The target was a Gammaproteobacteria protein containing the N-terminal domain of NAD-dependent glycerol-3-phosphate dehydrogenase: MKRSKISVLGGGSWGTTTASVISRQCNAVLWARDAQIVDEINQDHTNTRYLPDATLHPKLTATTALNVAVEHADAVLIAVPSSHFREVLVNALPDMPRTFR

The starting binder was this 114-residue nanobody: DVQLQESGGGLVQAGGSLRLSCAASGSFSSHIFVGWWRQAPGKEREFVARIANTGKIVLADSVKGRFTISIDSAENTLALQMNRLKPEDTAVYYCFAKLFDEYWGQGTQVTVSS

Computed backbone of the complex, before any changes:
């Protein structure tokens, strides 16, 4: 059975937690700007900067490439602080599936 | 969906070298991970090497110092350079790419004779 493809934009505590929970039922990808956070999630299944005591779902993967995160997603959850919301949305919009617009 | 095709497998003497290549229908930079796994007869498939789209490279302990993984952007090919091969490296080697889903090649046989 093909699982839904869900991207979560924002590698802070809320975005990481949400993506990890979603990974139980869906194919989830977390987008984050910081390559060190992305590599840590992919290798160690942790995000010590924002969730120092949590182990993340082993199927959760992350990327720094916004286009990769959104291009084939069935749904996109935006979990960046409000001060960055417009910038992230504008940068993601060209690569989003037309069905989102 | 991505189509992956391995090449470069074959028979080689212990201590020898082989270079595996993997061609993809799409750009390797569009994936979170690309890499190689292998499966010896009667054993489970095991990780060999990967490159993340961040550029981070991870190699299995059993191949560190002997294998090198790389992407040739001009040819859009993923390569595995295997040096100082041992009989225990004998396996079918699979090219691997991940975005949301995992994609695998057909596999290429590597046989290392003593």
């Amino acid at each position: 059975m093909k699982r839904s493809k869900i991207s979560v934009l924002g590698g802070g505590s809320w975005g990481t937690t949400t993506a990890s929970v979603i990974s139980r039922q869906c194919n989830a990808v977390l987008w984050a700007r910081d390559a060190q956070i992305v590599d840590e999630i992919n290798q160690d299944h942790t995000n010590t900067r924002y969730l120092p005591d949590a182990t993340l779902h082993p199927k959760l993967t992350a990327t720094t490439a916004l286009n990769v995160a959104v291009e084939h997603a069935d749904a996109v959850l935006i979990a960046v602080p409000s001060s960055h919301f417009r910038e992230v949305l504008v940068n993601a919009l060209p690569d989003m599936p037309r069905t989102f617009r | 969906d991505v189509q992956l095709q391995e090449s470069g497998g074959g028979l080689v003497q212990a201590g020898g070298s082989l270079r595996l290549s993997c061609a993809a229908s799409g750009s390797f930079s569009s994936h979170i991970f690309v890499g190689w796994w292998r499966q010896a007869p009667g054993k489970e498939r095991e990780f060999v090497a990967r490159i993340a789209n961040t550029g981070k490279i991870v190699l299995a302990d059993s191949v560190k110092g002997r294998f090198t993984i790389s992407i040739d952007s001009a040819e859009n090919t993923l390569a595995l350079q295997m040096n100082r091969l041992k009989p225990e490296d004998t396996a079918v080697y699979y090219c691997f790419a991940k975005l949301f889903d995992e994609y695998w090649g057909q596999g290429t046989q590597v046989t290392v004779s003593s």

Residues are numbered sequentially along each chain, not by an antibody scheme. Every structure and outcome I describe was computed rather than measured, so real binding may differ.

The site spanned strands and neighboring helices. From the binder's CDR3, Phe100 lay against target Lys5, Ile6, Asn27, Val29, His72 and Ala73, while Asp101 formed a salt bridge with target Lys5. From CDR1, Ile32 rested on target Val29 and Thr61, and Phe33 on target Asn42. CDR2 made hydrogen bonds to target Asp39, Gln43 and Thr63. Each step was made on the best design so far, which I call the working design.

## Step 1: I32T and F100W

When I32T and F100W went in, what we saw was much looser predicted binding. Both original residues had touched target Val29, and the variant could not be placed reliably. Threonine adds polarity and tryptophan adds bulk, so either might have disturbed that hydrophobic contact.

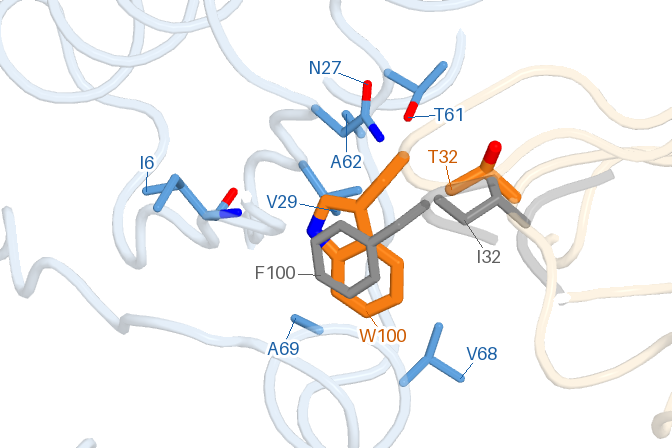
F100W and I32T near target Ile6, Val29 and Thr61, with old side chains in gray, new ones in orange and target residues in blue. Each close-up shows one of several predicted models, with close polar atoms joined by dashes; only those that persist from model to model count as bonds in the text.

## Step 2: R50T and N53Y

With R50T and N53Y included, the binder was predicted to underperform the working design. Binder Arg50 had grazed target Asn42 and Gln43, and Asn53 had hydrogen-bonded to target Thr63. No dependable structure emerged, so I can only suggest that a bulky tyrosine was a poor replacement for that small polar contact.

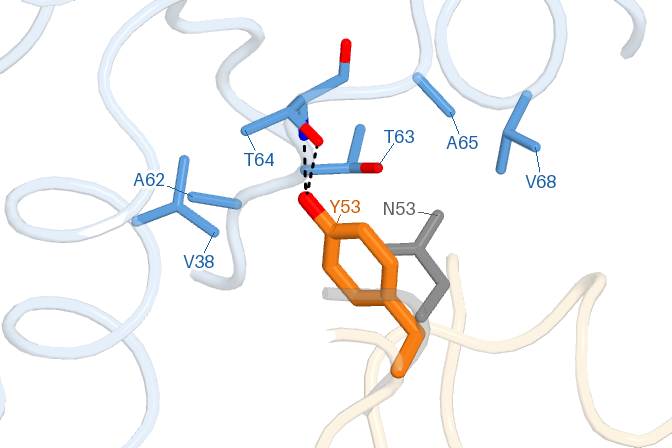
N53Y beside target Thr63, Thr64 and Ala65.

## Step 3: T54R and K98Q

For the variant with T54R and K98Q, computed affinity was far lower, and the starting sequence remained the working design. Binder Thr54 had hydrogen-bonded to target Asp39, and Lys98 had leaned on target Thr61. Arginine near aspartate sounds attractive, but its size may have been a problem; the binding arrangement was too uncertain to tell.

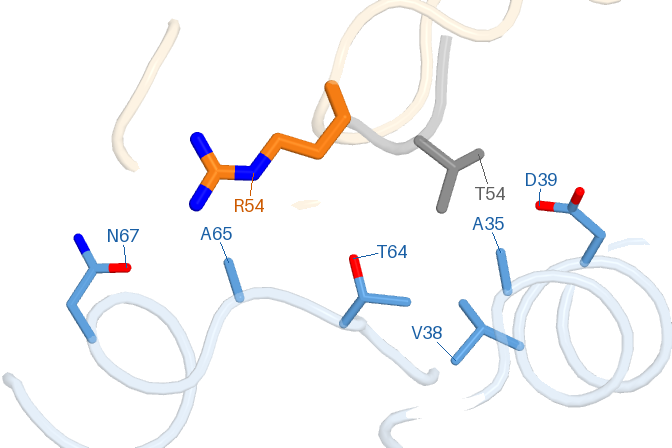
T54R among target Ala35, Val38 and Asp39.

## Step 4: H31F and V58T

The way I see it, H31F with V58T was a gain for predicted binding. Binder Val58 had only brushed target Gln43, whereas threonine, similar in shape but carrying a hydroxyl, hydrogen-bonded to it. Binder Thr54 also gained contact with target Val38. Position 31 made no lasting contact before or after, so the new bond is a plausible but unproven explanation. Both substitutions were carried forward.

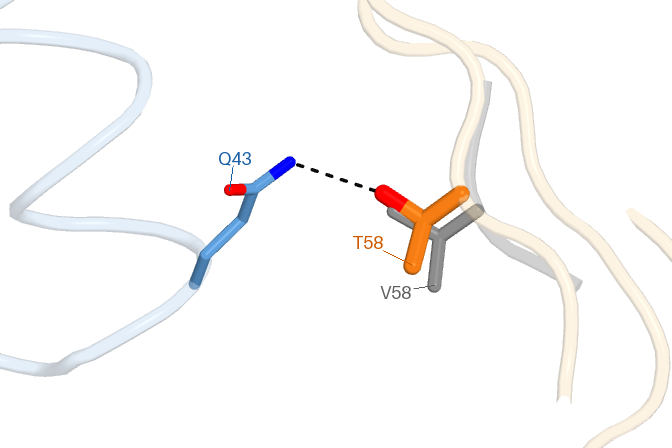
V58T beside target Gln43.

## Step 5: T54R and F100L

T54R with F100L raised a flag for a large predicted loss of affinity. The pair replaced the threonine fitted against target Val38 and Asp39, along with the aromatic ring spanning target Val29 and its neighbors. Without a trustworthy model of the complex, I could not separate the two effects.

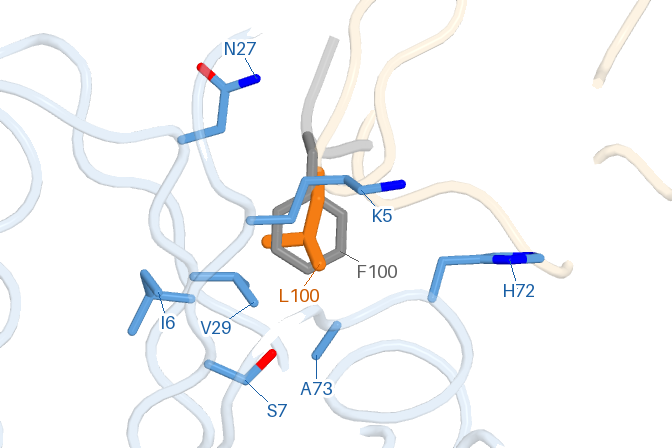
F100L among target Lys5, Asn27, Val29 and Ala73.

## Step 6: T58N and F100Q

Against the working design, T58N with F100Q likely lost on binding, according to the model. Binder Asn58 gave up the hydrogen bond to target Gln43. Gln100 found one to target Ser7 but no longer lay against Asn27, His72 or Ala73, and binder Ile32 and Thr54 lost packing too. The new polar contact apparently could not repay those losses.

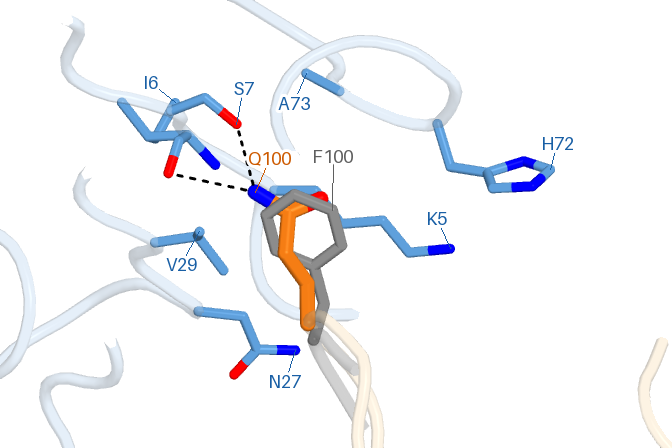
F100Q near target Lys5, Ser7 and Val29.

## Step 7: I32M and F100D

Once I32M and F100D were introduced, modelled binding became far looser, with no clear placement on the target. Aspartate put a charge where the ring had covered target Val29 and Ala73, and burying charge is usually costly. Swapping branched Ile32 for flexible methionine may also have contributed.

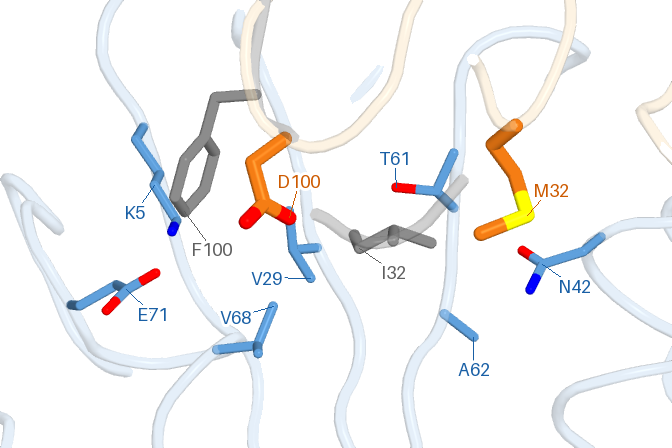
F100D and I32M with target Lys5, Val29 and Thr61.

## Step 8: S30D and R50Q

Carrying S30D and R50Q, the binder was expected to fall short of the working design. Position 30 only skimmed target Val68 either way. Binder Arg50, however, had been hydrogen-bonding to the backbone of target Asn42, and Gln50 held no steady contact, perhaps because it lacked the reach.

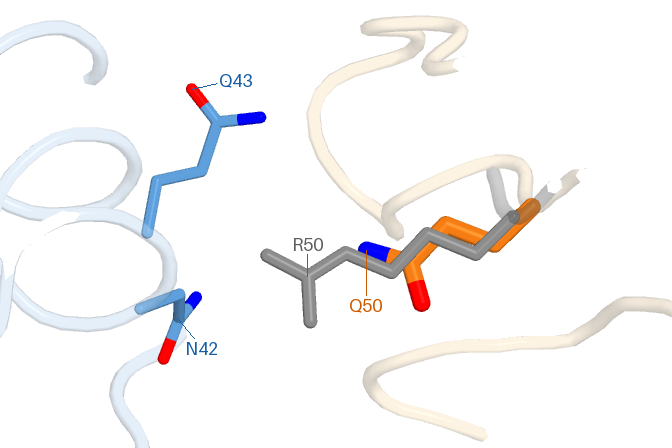
R50Q near target Asn42 and Gln43.

## Step 9: I32V and F100Y

The I32V and F100Y variant had lower predicted affinity than the working design. Tyr100 kept the ring's contacts and added hydrogen bonds to target Ser7 and the Ala69 backbone. Meanwhile, the shorter Val32 lost target Val29, and target Gln43 switched its hydrogen bond from binder Thr58 to Lys56. Extra bonds did not ensure a gain, possibly because a buried hydroxyl must first shed water.

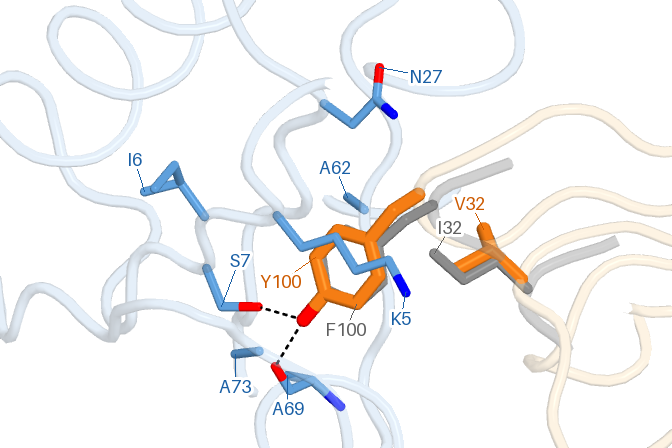
F100Y and I32V with target Ser7, Asn27, Ala62 and Ala69.

## Step 10: F33L and L99I

As I read it, F33L with L99I was a gain for modelled binding. Leu33 kept target Asn42 but released Thr61, and Ile99 stayed at the fringe of the interface. Binder Ile32 shifted from target Thr61 to Thr63 and Val68, while binder Lys98 gained a hydrogen bond to the backbone of target Lys59. I infer that the reshaped side chains let their neighbors settle better. Both joined the working design.

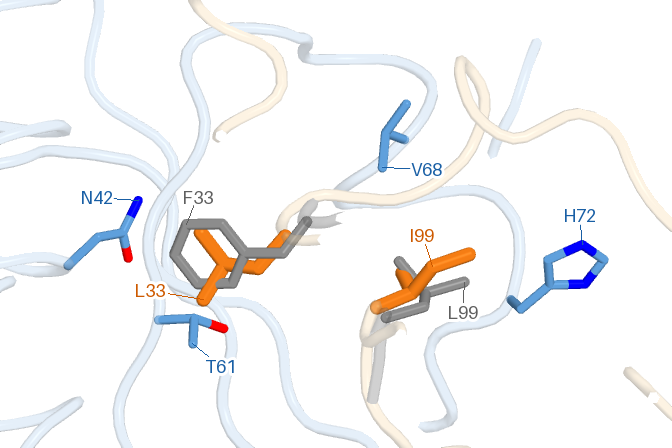
L99I and F33L with target Asn42, Thr61, Val68 and His72.

## Step 11: T58S and I99V

The flag on T58S with I99V was for a predicted affinity gain, and both were kept. Serine preserved the hydrogen bond to target Gln43, and valine made the same glancing contacts with target Val29, Thr61 and Val68. Each side chain became a carbon smaller, but the contacts did not explain the improvement.

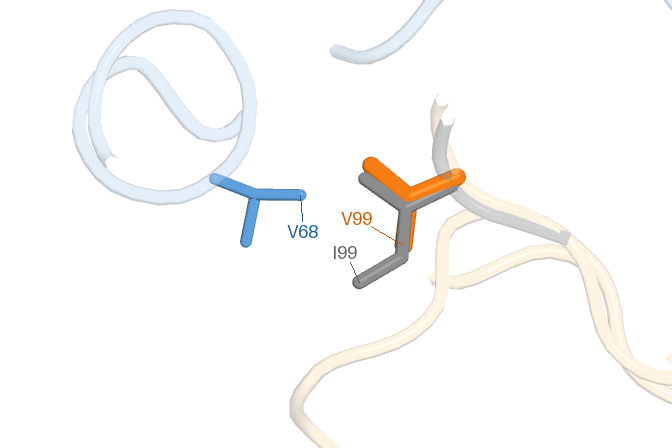
I99V beside target Val68.

## Step 12: T54R and D101L

Compared with the working design, T54R with D101L lost heavily on predicted binding. Arg54 did form a salt bridge with target Asp39 and reached Ala35. But Leu101 could keep neither the salt bridge to target Lys5 nor the hydrogen bond to Asn27. Binder Asn53 and the Phe100 backbone also lost their bonds to target Thr63 and Asn27, respectively. These losses seem to have outweighed both the new bridge and some added CDR1 packing.

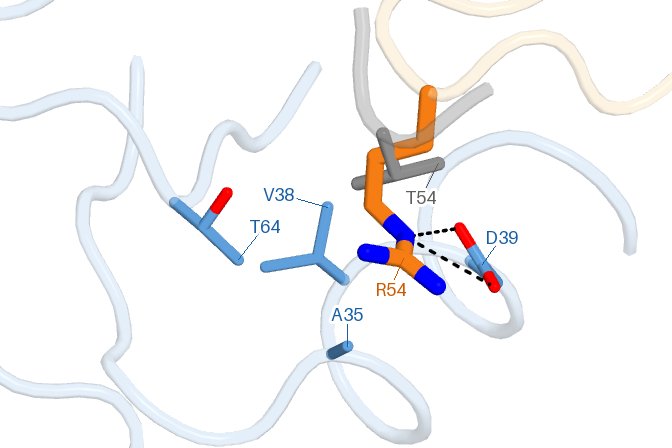
T54R with target Ala35, Val38, Asp39 and Thr64.

## Step 13: A52G and K56R

When A52G and K56R went in, predicted binding held about steady. Arg56 added a salt bridge to target Asp39, and binder Asn53 gained hydrogen bonds to target Thr64, while Gly52 lost a faint contact with Asp39. Glycine's flexibility may have offset the additions, or they may have been worth little. Neither substitution was retained.

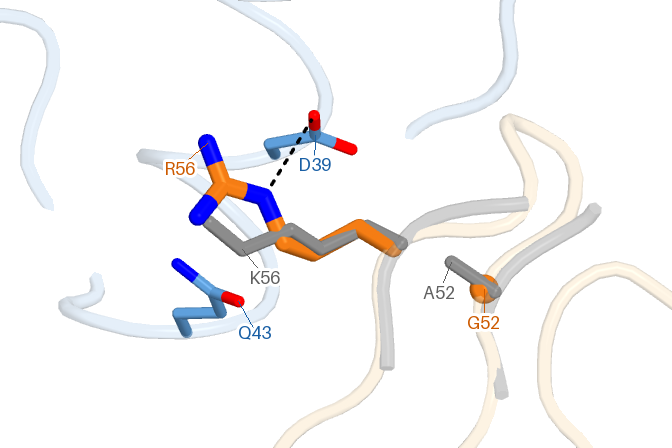
K56R and A52G near target Asp39 and Gln43.

## Step 14: L33K and K56R

With L33K and K56R included, the binder was predicted to trail the working design badly, and no credible complex was found. Leu33 had rested on target Asn42, and Lys56 on target Asp39. Since K56R had just been tolerated with another partner, I suspect the new charge at position 33, although it was never tested alone.

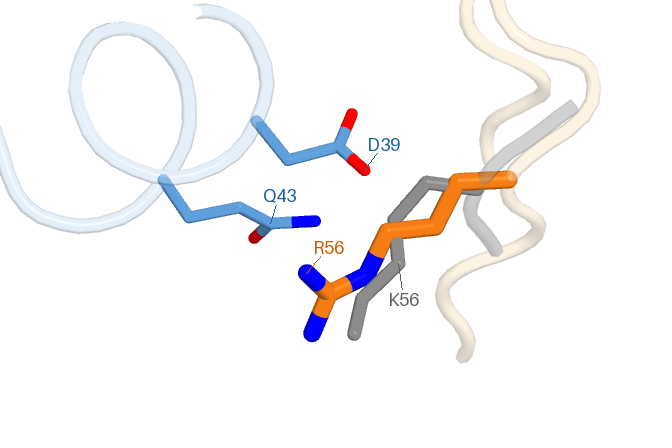
K56R beside target Asp39 and Gln43.

## Step 15: L33F and V99L

For the variant with L33F and V99L, computed affinity was lower. Restoring these starting residues brought binder positions 32 and 33 back onto target Thr61. Binder Ile32 lost target Val68, and binder Asn53 and Lys98 lost their hydrogen bonds. This largely reversed step 10, supporting the idea that this pair influenced how its neighbors sat.

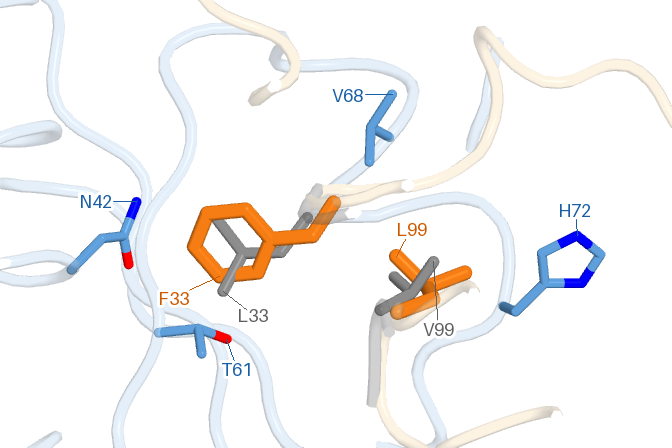
V99L and L33F with target Asn42, Thr61, Val68 and His72.

## Step 16: I32L and F100Y

To my eye, I32L with F100Y was a large loss for predicted binding. Binder Ile32 had nestled among target Val29, Thr63 and Val68, with Phe100 also on Val29. Different branching and an added hydroxyl may have crowded this shared patch, but there was no reliable structure to check.

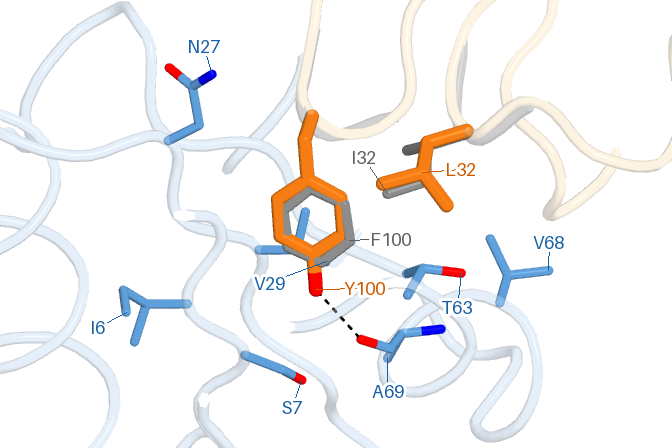
F100Y and I32L with target Ser7, Val29, Thr63 and Val68.

## Step 17: I32V and K98T

I32V with K98T was flagged as a computed affinity gain, and both were adopted. Val32 kept target Val29 and Thr63 but let go of Val68, and Thr98 gave up lysine's contacts with target Lys59 and Thr61. Binder Thr54 regained target Val38, while Asn53 lost its bond to target Thr63. Contacts were mostly lost, so they did not explain the result. I32V had been part of a loss in step 9, which suggests that its companion or its surroundings mattered.

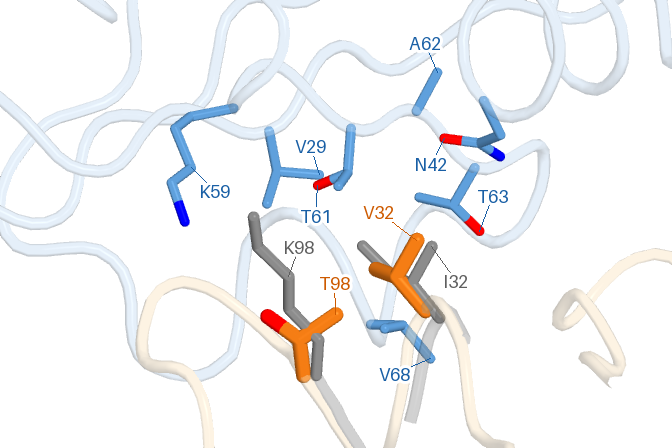
I32V and K98T with target Val29, Lys59, Thr61 and Thr63.

## The resulting design

The best design, predicted to bind far better than the start, carried H31F, I32V, F33L, V58S, K98T and L99V: DVQLQESGGGLVQAGGSLRLSCAASGSFSSFVLVGWWRQAPGKEREFVARIANTGKISLADSVKGRFTISIDSAENTLALQMNRLKPEDTAVYYCFATVFDEYWGQGTQVTVSS

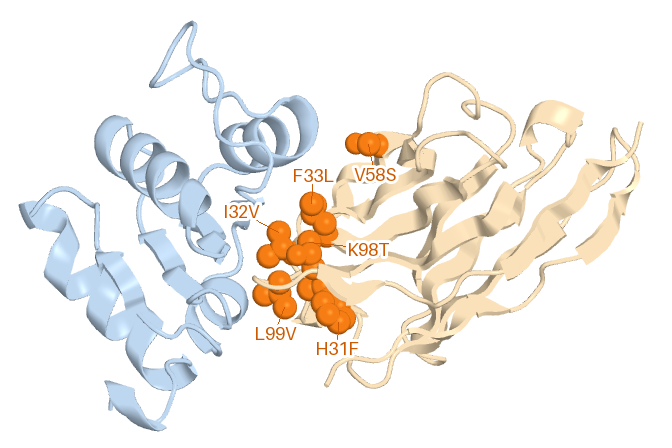
The whole final complex, with the target in pale blue, the binder in pale orange and side chains that differ from the start as orange spheres.

So what did this target want? Substitutions always came in pairs, so preferences at single positions remain inferences. In CDR3, the predictions favored phenylalanine at 100, against target Lys5, Ile6, Asn27, Val29 and Ala73, and aspartate at 101, bonded to target Lys5 and Asn27. Binder Glu102, never varied, ended up in a salt bridge with target Lys59.

In CDR2, they favored small hydroxyl side chains at 54 and 58 for target Asp39 and Gln43, with Arg50 retained and a long, basic residue at 56. Elsewhere they favored modest aliphatic residues: valine or isoleucine at 32 on target Val29 and Thr63, leucine at 33 on target Asn42, and valine at 99 on the rim.

The predictions went against every variant that replaced Phe100 or put arginine at 54, and against those with leucine at 101 or lysine at 33. Overall, they favored keeping the aromatic ring and its acidic neighbor and fitting compact side chains around them.